Side-chain substitutions in a minibinder against a DjlA domain protein

The surface this binder covers is made of helices and adjoining loops, and it presents a mix of nonpolar side chains, charged groups and exposed backbone. It belongs to a bacterial co-chaperone DjlA N-terminal domain-containing protein, and the sequence shown may be just one domain of it.

Target sequence: MTREEALNIIGICLTMARVDLEFSQDEKHLLHELCNSISISDKEKGQMKSISGSLSEMVQRVENEDSKNTLVELLSLVAATDGFVDDVEENLLIKVMSNCGIKSDTHPYFGDDGLLDAAKVTEDRENVIVRLQEWASSHPPA

The starting binder, 70 residues long: NEIREARDDLEERIEKLEEEGKLTEEQYFVLFIYGFLIDRYRRDIENEKNRKKVAKLLEEAFEIIEEVEQ

A model of the two together, with the target as the first chain:
């Protein structure tokens, strides 16, 4: 995963978090934590303002399989931030997964009913954050 | 147009407050999110839903700015 891909993934997360125009404090804290975990620079925040395209076009620019898996993990964290899942965010997540070629019915975060299981996502949250921080340690901002 | 002017004004005021040290890290980050979302939605401003989202996001961002400037 490149830093450009990471910035694009964060941009997708920010876009999904406000899809229903409600922005909880838990979502603000999570998104802030994600940005801090990649050691986002002021220059990179500026670069994010120039990210072009629709949400669908942003997702299509995530081409690496490891980056697609990271995207799904981070979007799942956003969708399950406060311990339950918003239907609008879940539907968007499933659409993103389909565009990435990732099947929701076999993904570890999804239950047998095909819906996101907030408990499974919450249990993995710390591991996802640590892996992101470890990635950032070997990919510092320029 | 009026949205572009408001967006430019928002950015200028954010930068000024940041230079003056008047924004907490959390306030600066929240304003960054608002700017990011406004820029994304205004690309298709002909869409009425997007236009309403931009207006609401601008109002919320300016409320934060004005509270800090008091």
């Amino acid at each position: 995963m490149t830093r450009e891909e990471a910035l694009n993934i964060i941009g997708i997360c920010l876009t999904m978090a406000r899809v229903d125009l409600e922005f909880s404090q838990d979502e603000k804290h999570l998104l802030h934590e994600l940005c801090n975990s990649i050691s986002i620079s002021d220059k990179e925040k500026g670069q994010m303002k120039s990210i072009s395209g629709s949400l669908s076009e942003m997702v299509q620019r995530v081409e690496n399989e490891d980056s697609k898996n990271t995207l799904v993990e981070l979007l799942s964290l956003v969708a399950a931030t406060d311990g339950f899942v918003d239907d609008v965010e879940e539907n968007l997540l499933i659409k993103v997964m389909s565009n990435c070629g990732i099947k929701s019915d076999t993904h570890p975060y999804f239950g047998d009913d095909g819906l996101l299981d907030a408990a499974k996502v919450t249990e993995d949250r710390e591991n996802v954050i640590v892996r992101l921080q470890e990635w950032a340690s070997s990919h510092p901002p320029a | 147009n009026e949205i572009r002017e408001a967006r430019d004004d928002l950015e200028e005021r954010i930068e000024k407050l940041e230079e003056e040290g008047k924004l907490t890290e959390e306030q600066y980050f929240v304003l960054f999110i608002y700017g990011f979302l406004i820029d994304r939605y205004r690309r298709d401003i002909e869409n009425e839903k997007n236009r309403k989202k931009v207006a609401k996001l601008l109002e919320e961002a300016f409320e934060i700015i004005e509270e800090v400037e008091q």

Every complex here is a computed model, so both structures and binding outcomes are predictions rather than measurements. Each mutant is made from, and compared with, the best binder so far, called the reference. Substitutions are always in the binder.

Do R40->M and R43->K together make this binder stickier to the target? Prediction: no, about equally sticky, so the starting design remains the reference. Both positions lie in binder helix 2. R40 hydrogen-bonds to target T15 and the G53 backbone and rests against M58, whereas methionine just leans on T15. Lysine trades R43's hydrogen bond to the target I51 backbone for a glancing touch of that loop. These bonds seem dispensable in this design.

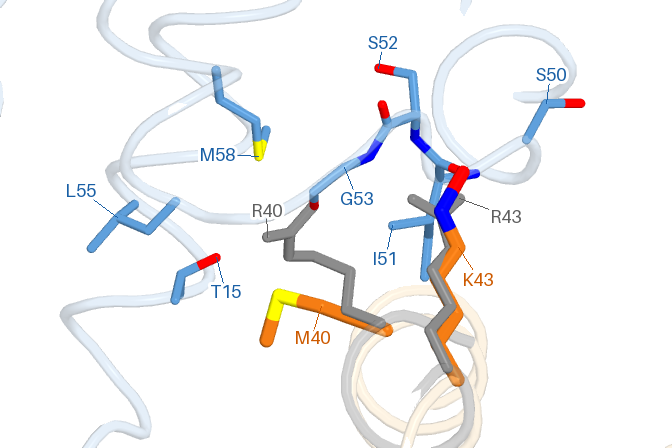
R40->M and R43->K near target T15, I51, G53 and M58, with old side chains gray, new ones orange and target residues blue. Dashes in these pictures mark polar contacts in a single prediction; only those that persist from model to model count as bonds in the text.

Would F36->S hurt the binder's grip on the target? Prediction: yes, it would weaken binding. From helix 2, F36 lays its ring against target G11, L14 and M48. The serine mutant cannot be placed reliably on the target, so its contacts are unknown, but a small polar side chain probably leaves this nonpolar patch uncovered.

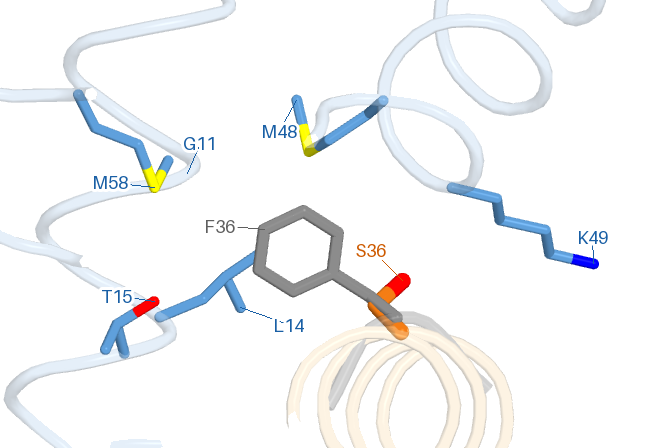
F36->S with target G11, L14 and M48.

Would a mutant with F32->L and L57->Y outcompete the reference for the target? Prediction: no, plausibly it would lose. F32, in helix 2, lies against target K45, M48 and K49, while L57, in helix 3, only grazes target R18. No dependable arrangement emerges for the mutant. Leucine may cover the methionine and the lysine stems less well than a ring does, though the bulky new tyrosine could also be responsible.

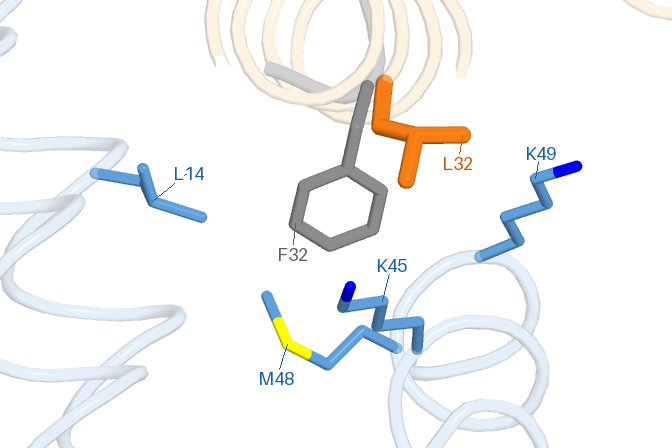
F32->L with target L14, K45, M48 and K49.

Is it true, as my colleague thinks, that the F36->Y mutant binds more poorly than the reference? Prediction: no, binding is comparable, and the reference stays. Tyrosine keeps the contacts with target G11, L14 and M48 and also reaches K49. Set beside serine, this suggests that the site values a large ring and can accommodate an added hydroxyl.

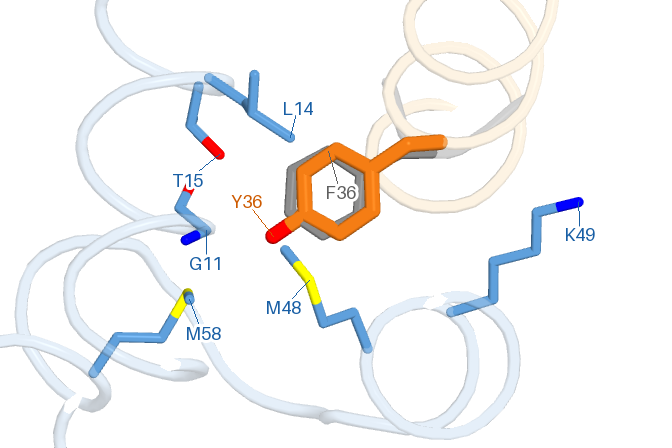
F36->Y with target G11, L14, M48 and K49.

Does R40->I make the binder stickier? Prediction: no, about equally sticky, and it is not adopted. Isoleucine still meets target M58 but cannot make arginine's hydrogen bonds to T15 and the G53 backbone. As with methionine, nonpolar contact appears to be enough here in the starting design.

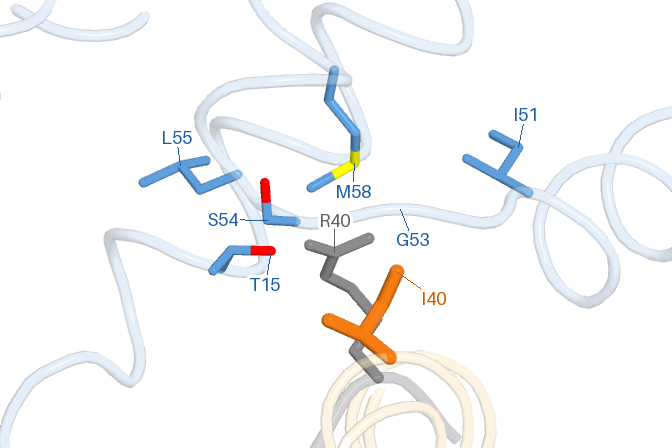
R40->I with target T15, G53 and M58.

Would R43->Q hurt the binder's grip? Prediction: no, it would improve it, and this mutant becomes the reference. Glutamine keeps the hydrogen bond to the target I51 backbone, adds another to the G53 backbone and settles against S52. Its shorter, neutral side chain can both donate and accept hydrogen bonds, which likely suits an exposed loop. The gain comes even though binder K56 now sits near the similarly charged target R18.

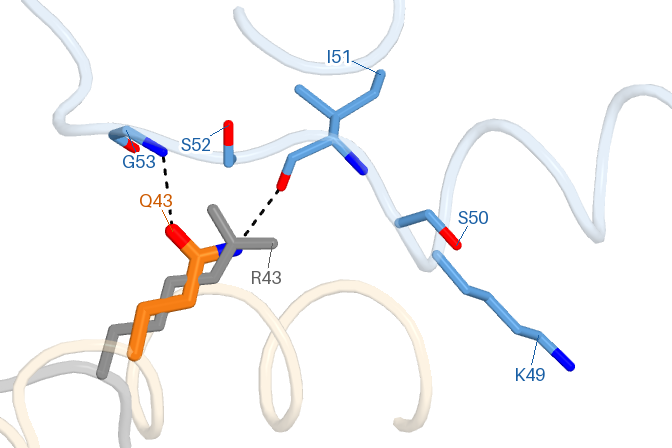
R43->Q with target I51, S52 and G53.

Would a mutant with R40->G and L57->I outcompete this reference? Prediction: plausibly not; they look evenly matched, and neither substitution is kept. Glycine gives up arginine's contacts with target T15, G53 and M58, but backbone hydrogen bonds now link binder G40 and F36 to target S52. Position 57 still only brushes target R18. Binder V30 also meets target K28, and binder K56 no longer crowds target R18, so small adjustments may offset the missing side chain.

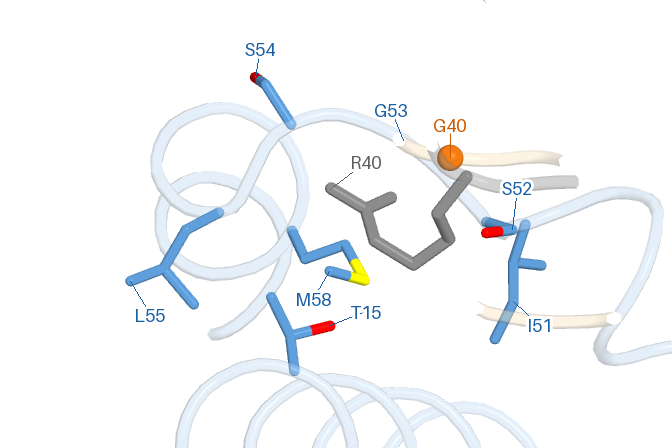
R40->G with target T15, S52, G53 and M58.

Is my colleague right to expect poorer binding from E25->I? Prediction: yes, and by a wide margin. E25, early in helix 2, rests against target H32, and with isoleucine the model finds no convincing way to dock the binder. Glutamate may suit the polar histidine or stabilize the start of its own helix, but that modest contact does not by itself explain so large a loss.

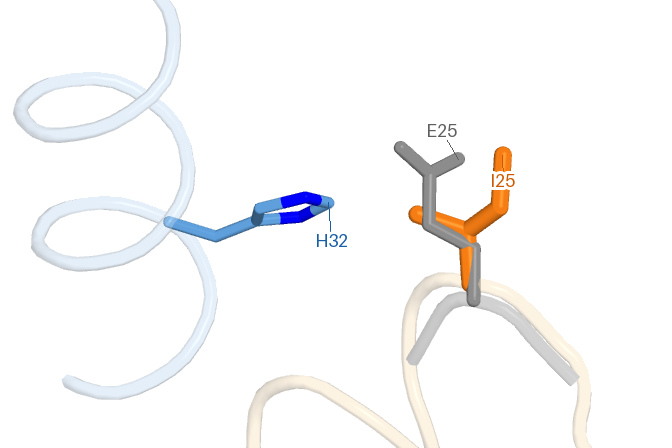
E25->I with target H32.

Do F36->Y and K53->R make the binder stickier? Prediction: no, about equally sticky, so the reference is unchanged. Tyrosine covers target G11, L14 and M48 just as phenylalanine does. In helix 3, K53 lies against target L21, whereas arginine only skims V19 and L21. Binder V30 and I33 pick up contacts with target K28 and L31, respectively, with no net benefit. The two rings again look interchangeable.

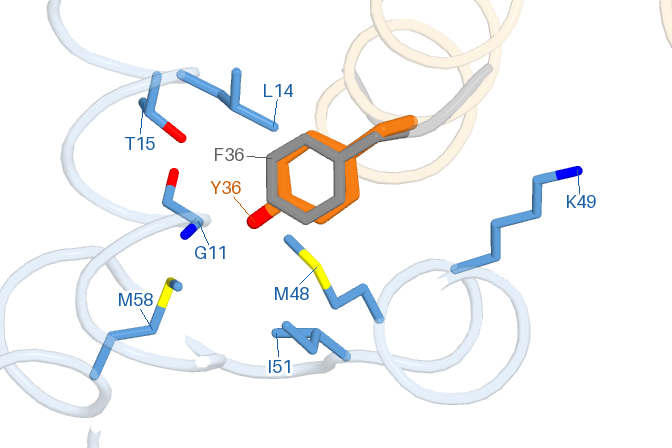
F36->Y with target G11, L14 and M48.

Would I33->Y loosen the binder's hold? Prediction: no, it would tighten it, and Y33 joins Q43 in the reference. In helix 2, isoleucine touches target L14 and F23. Tyrosine keeps both, extends to R18 and L31, and hydrogen-bonds to the L14 backbone. The ring probably fills this largely nonpolar site more fully while its hydroxyl finds a polar partner. Elsewhere, binder D39 gains contact with target K49, binder F32 loses target M48, and binder K56 is no longer close to target R18.

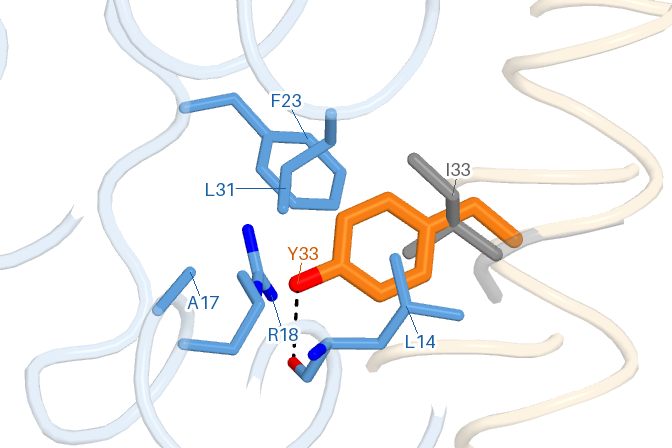
I33->Y with target L14, R18, F23 and L31.

Would the D39->P mutant outcompete the reference? Prediction: no, plausibly it would lose badly. D39 lies against target K49, and the proline mutant has no trustworthy placement. Proline lacks the backbone hydrogen that a helix needs, so the likely damage is a distortion of helix 2, which carries most of the interface.

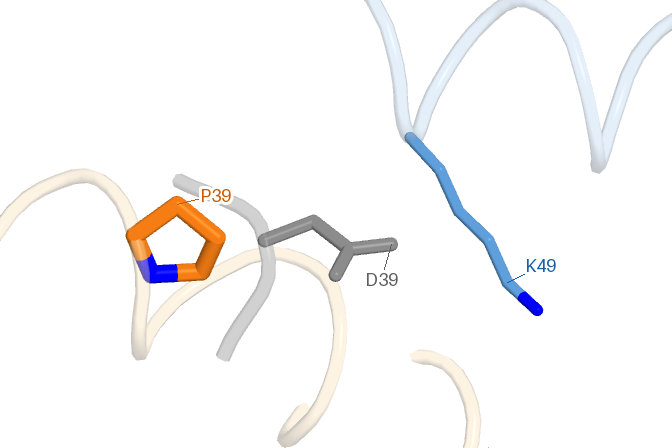
D39->P with target K49.

Is it true, as my colleague thinks, that R40->I weakens binding when made in the present reference? Prediction: yes, severely. R40 now hydrogen-bonds to the backbone of target I51 and G53 while touching M58, and the isoleucine mutant yields no reliable complex. The same substitution is neutral in the starting design. With Q43 and Y33 both present, the binder may sit in a way that depends more on arginine's hold on the loop, so a result in one background need not transfer to another.

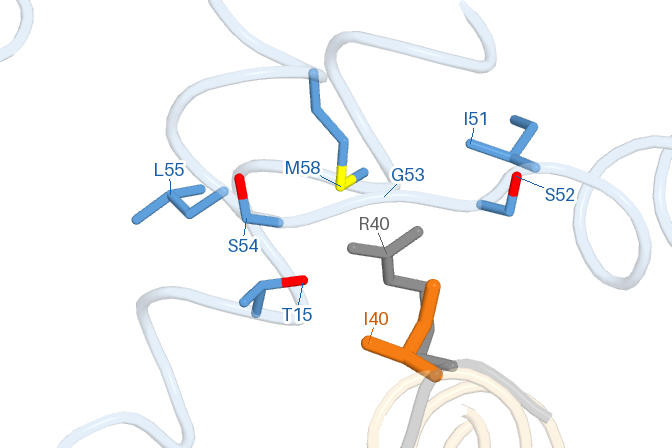
R40->I with target I51, G53 and M58.

Do E18->K and V30->D make the binder stickier? Prediction: yes, stickier, and both pass into the reference. E18, in helix 1, has no lasting target contact, but lysine forms a salt bridge with target D42. V30, in helix 2, hardly reaches target K28, but aspartate lies against it and forms a salt bridge. Binder Y28 also meets target D42, and binder F32 regains target M48. Pairing opposite charges plausibly explains the gain, though neither substitution can be credited alone.

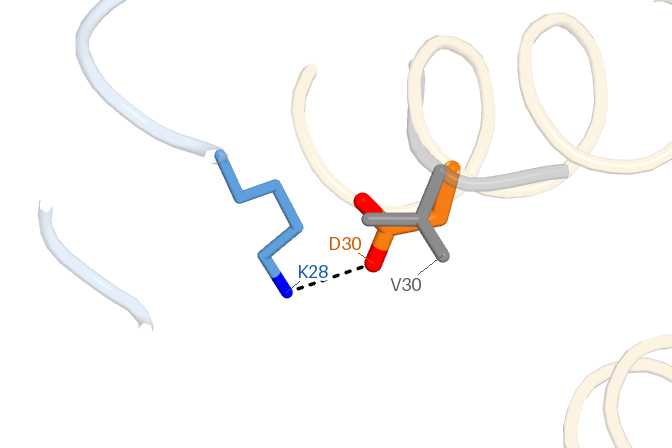
V30->D with target K28.

Would R40->N hurt the binder's grip? Prediction: yes, it would weaken binding. Asparagine makes only faint contact with target T15 and G53, in place of arginine's bonds to the I51 and G53 backbone and its contact with M58. Binder Q43 also loses its bond to target I51, and binder F36 parts from target K49. Asparagine is polar, but apparently too short to do arginine's job in this reference.

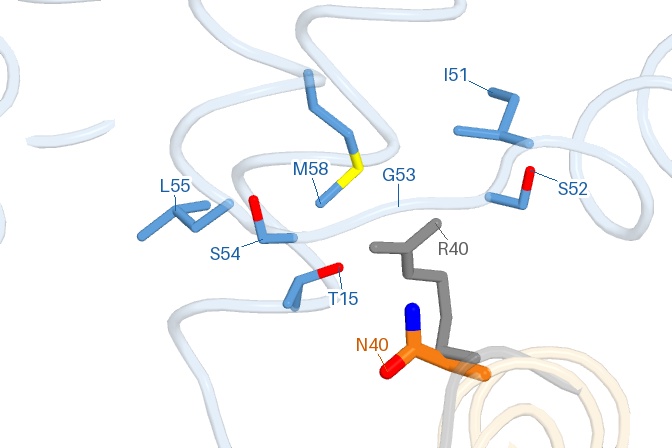
R40->N with target T15, I51, G53 and M58.

Would the R40->L mutant beat the reference to the target? Prediction: no, plausibly it would lose. Leucine rests on target T15, and its side chain offers the loop no hydrogen bonds. Binder Q43 and F36 suffer the same losses as with asparagine. New contacts, from binder Y34 and L37 to target F23 and from binder K56 to target L21, do not compensate. Anchoring the loop now seems to matter more than extra packing elsewhere.

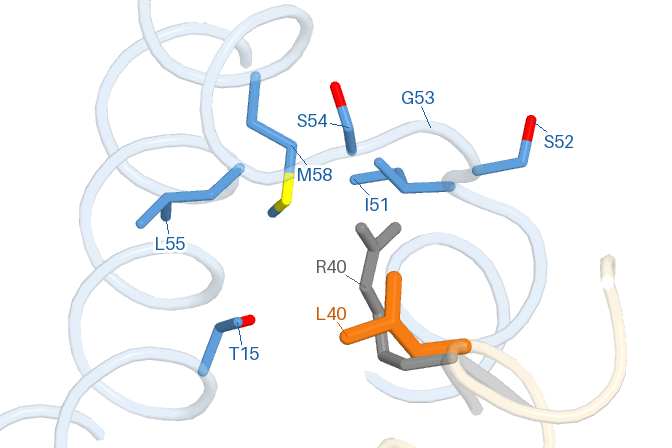
R40->L with target T15, I51, G53 and M58.

Is my colleague right that the G35->E mutant should bind more poorly than the reference? Prediction: no, it binds more strongly and becomes the reference. G35, in helix 2, scarcely meets target K49, whereas glutamate runs alongside that lysine and forms a salt bridge. Binder E11 loses its own bridge to target K49, so the lysine changes partners. The new partner may be better placed, and replacing glycine may also steady the helix.

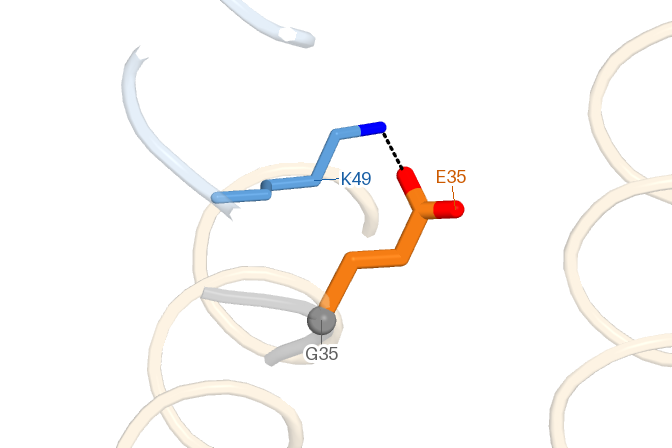
G35->E with target K49.

Does Y33->L make the binder stickier? Prediction: no, less sticky. Leucine retains target L14 and F23 but loses L31 and the hydrogen bond to the L14 backbone. Binder F29 and D39 also slip away from target K28 and K49, respectively. Leucine makes the same contacts as the original isoleucine, supporting the idea that tyrosine's reach and hydroxyl are what set it apart.

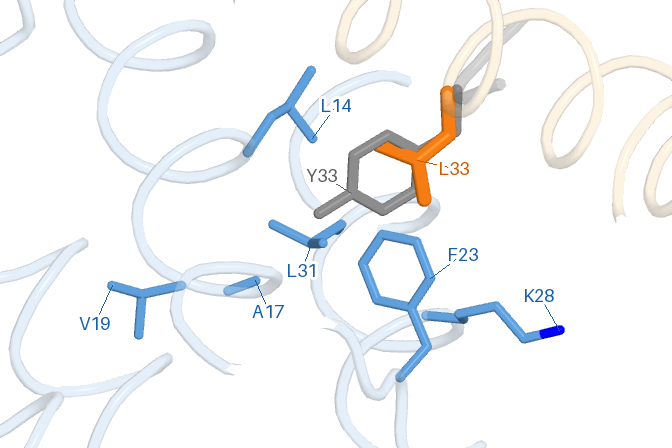
Y33->L with target L14, F23 and L31.

Would Y33->L together with F36->Y hurt the binder's grip? Prediction: yes, binding would weaken, and neither is kept. Y36 preserves the ring's contacts with target G11, L14, M48 and K49 and adds hydrogen bonds to T15 and the G11 backbone. L33 again gives up target L31 and the bond to L14, and binder F29 loses target K28. Since Y33->L is harmful alone and F36->Y is neutral in the starting design, leucine is the likely cause, and the new hydrogen bonds do not rescue it.

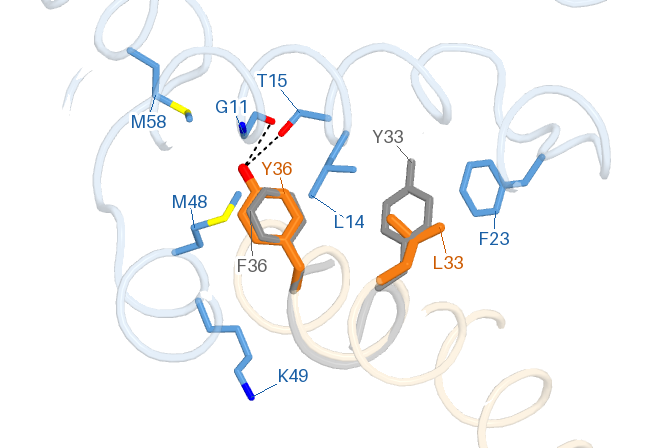
Y33->L and F36->Y with target G11, L14, T15, F23 and M48.

The best design overall is the reference established by G35->E, which carries E18->K, V30->D, I33->Y, G35->E and R43->Q. It is predicted to bind far better than the starting design, and its interface is modelled with confidence.

Final sequence: NEIREARDDLEERIEKLKEEGKLTEEQYFDLFYYEFLIDRYRQDIENEKNRKKVAKLLEEAFEIIEEVEQ

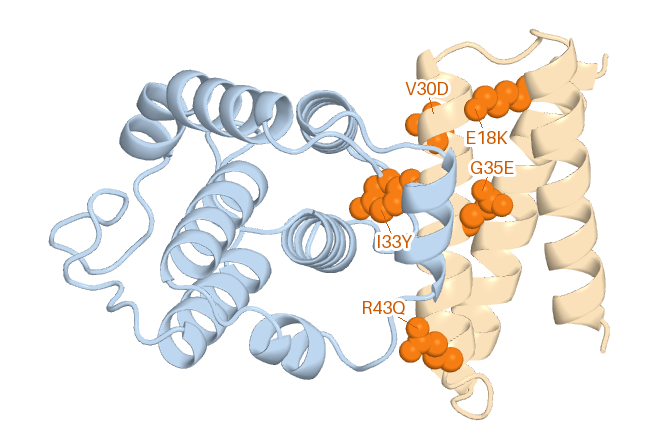
The whole final complex, with the target pale blue, the binder pale orange and side chains that differ from the start as orange spheres.

What, then, does this target want from a binder? The predictions favor an unbroken helix 2 with an aromatic face. Binder F29 covers target L31, H32 and C35, while binder F32 and F36 cover the patch around target L14 and M48. Position 36 accepts phenylalanine or tyrosine, and position 33 does best with tyrosine, which both fills space and bonds to the target backbone.

Around that face, the predictions favor hydrogen bonds from binder R40 and Q43 to the backbone of target I51 and G53. They also favor complementary charges: binder E35 against target K49 and, tested only as a pair, binder K18 and D30 against target D42 and K28. They disfavor proline at binder position 39, isoleucine at 25, serine at 36, leucine at 33, and F32->L combined with L57->Y. They also argue against replacing R40 once Y33 and Q43 are both in place, however tolerant that position looks in earlier designs.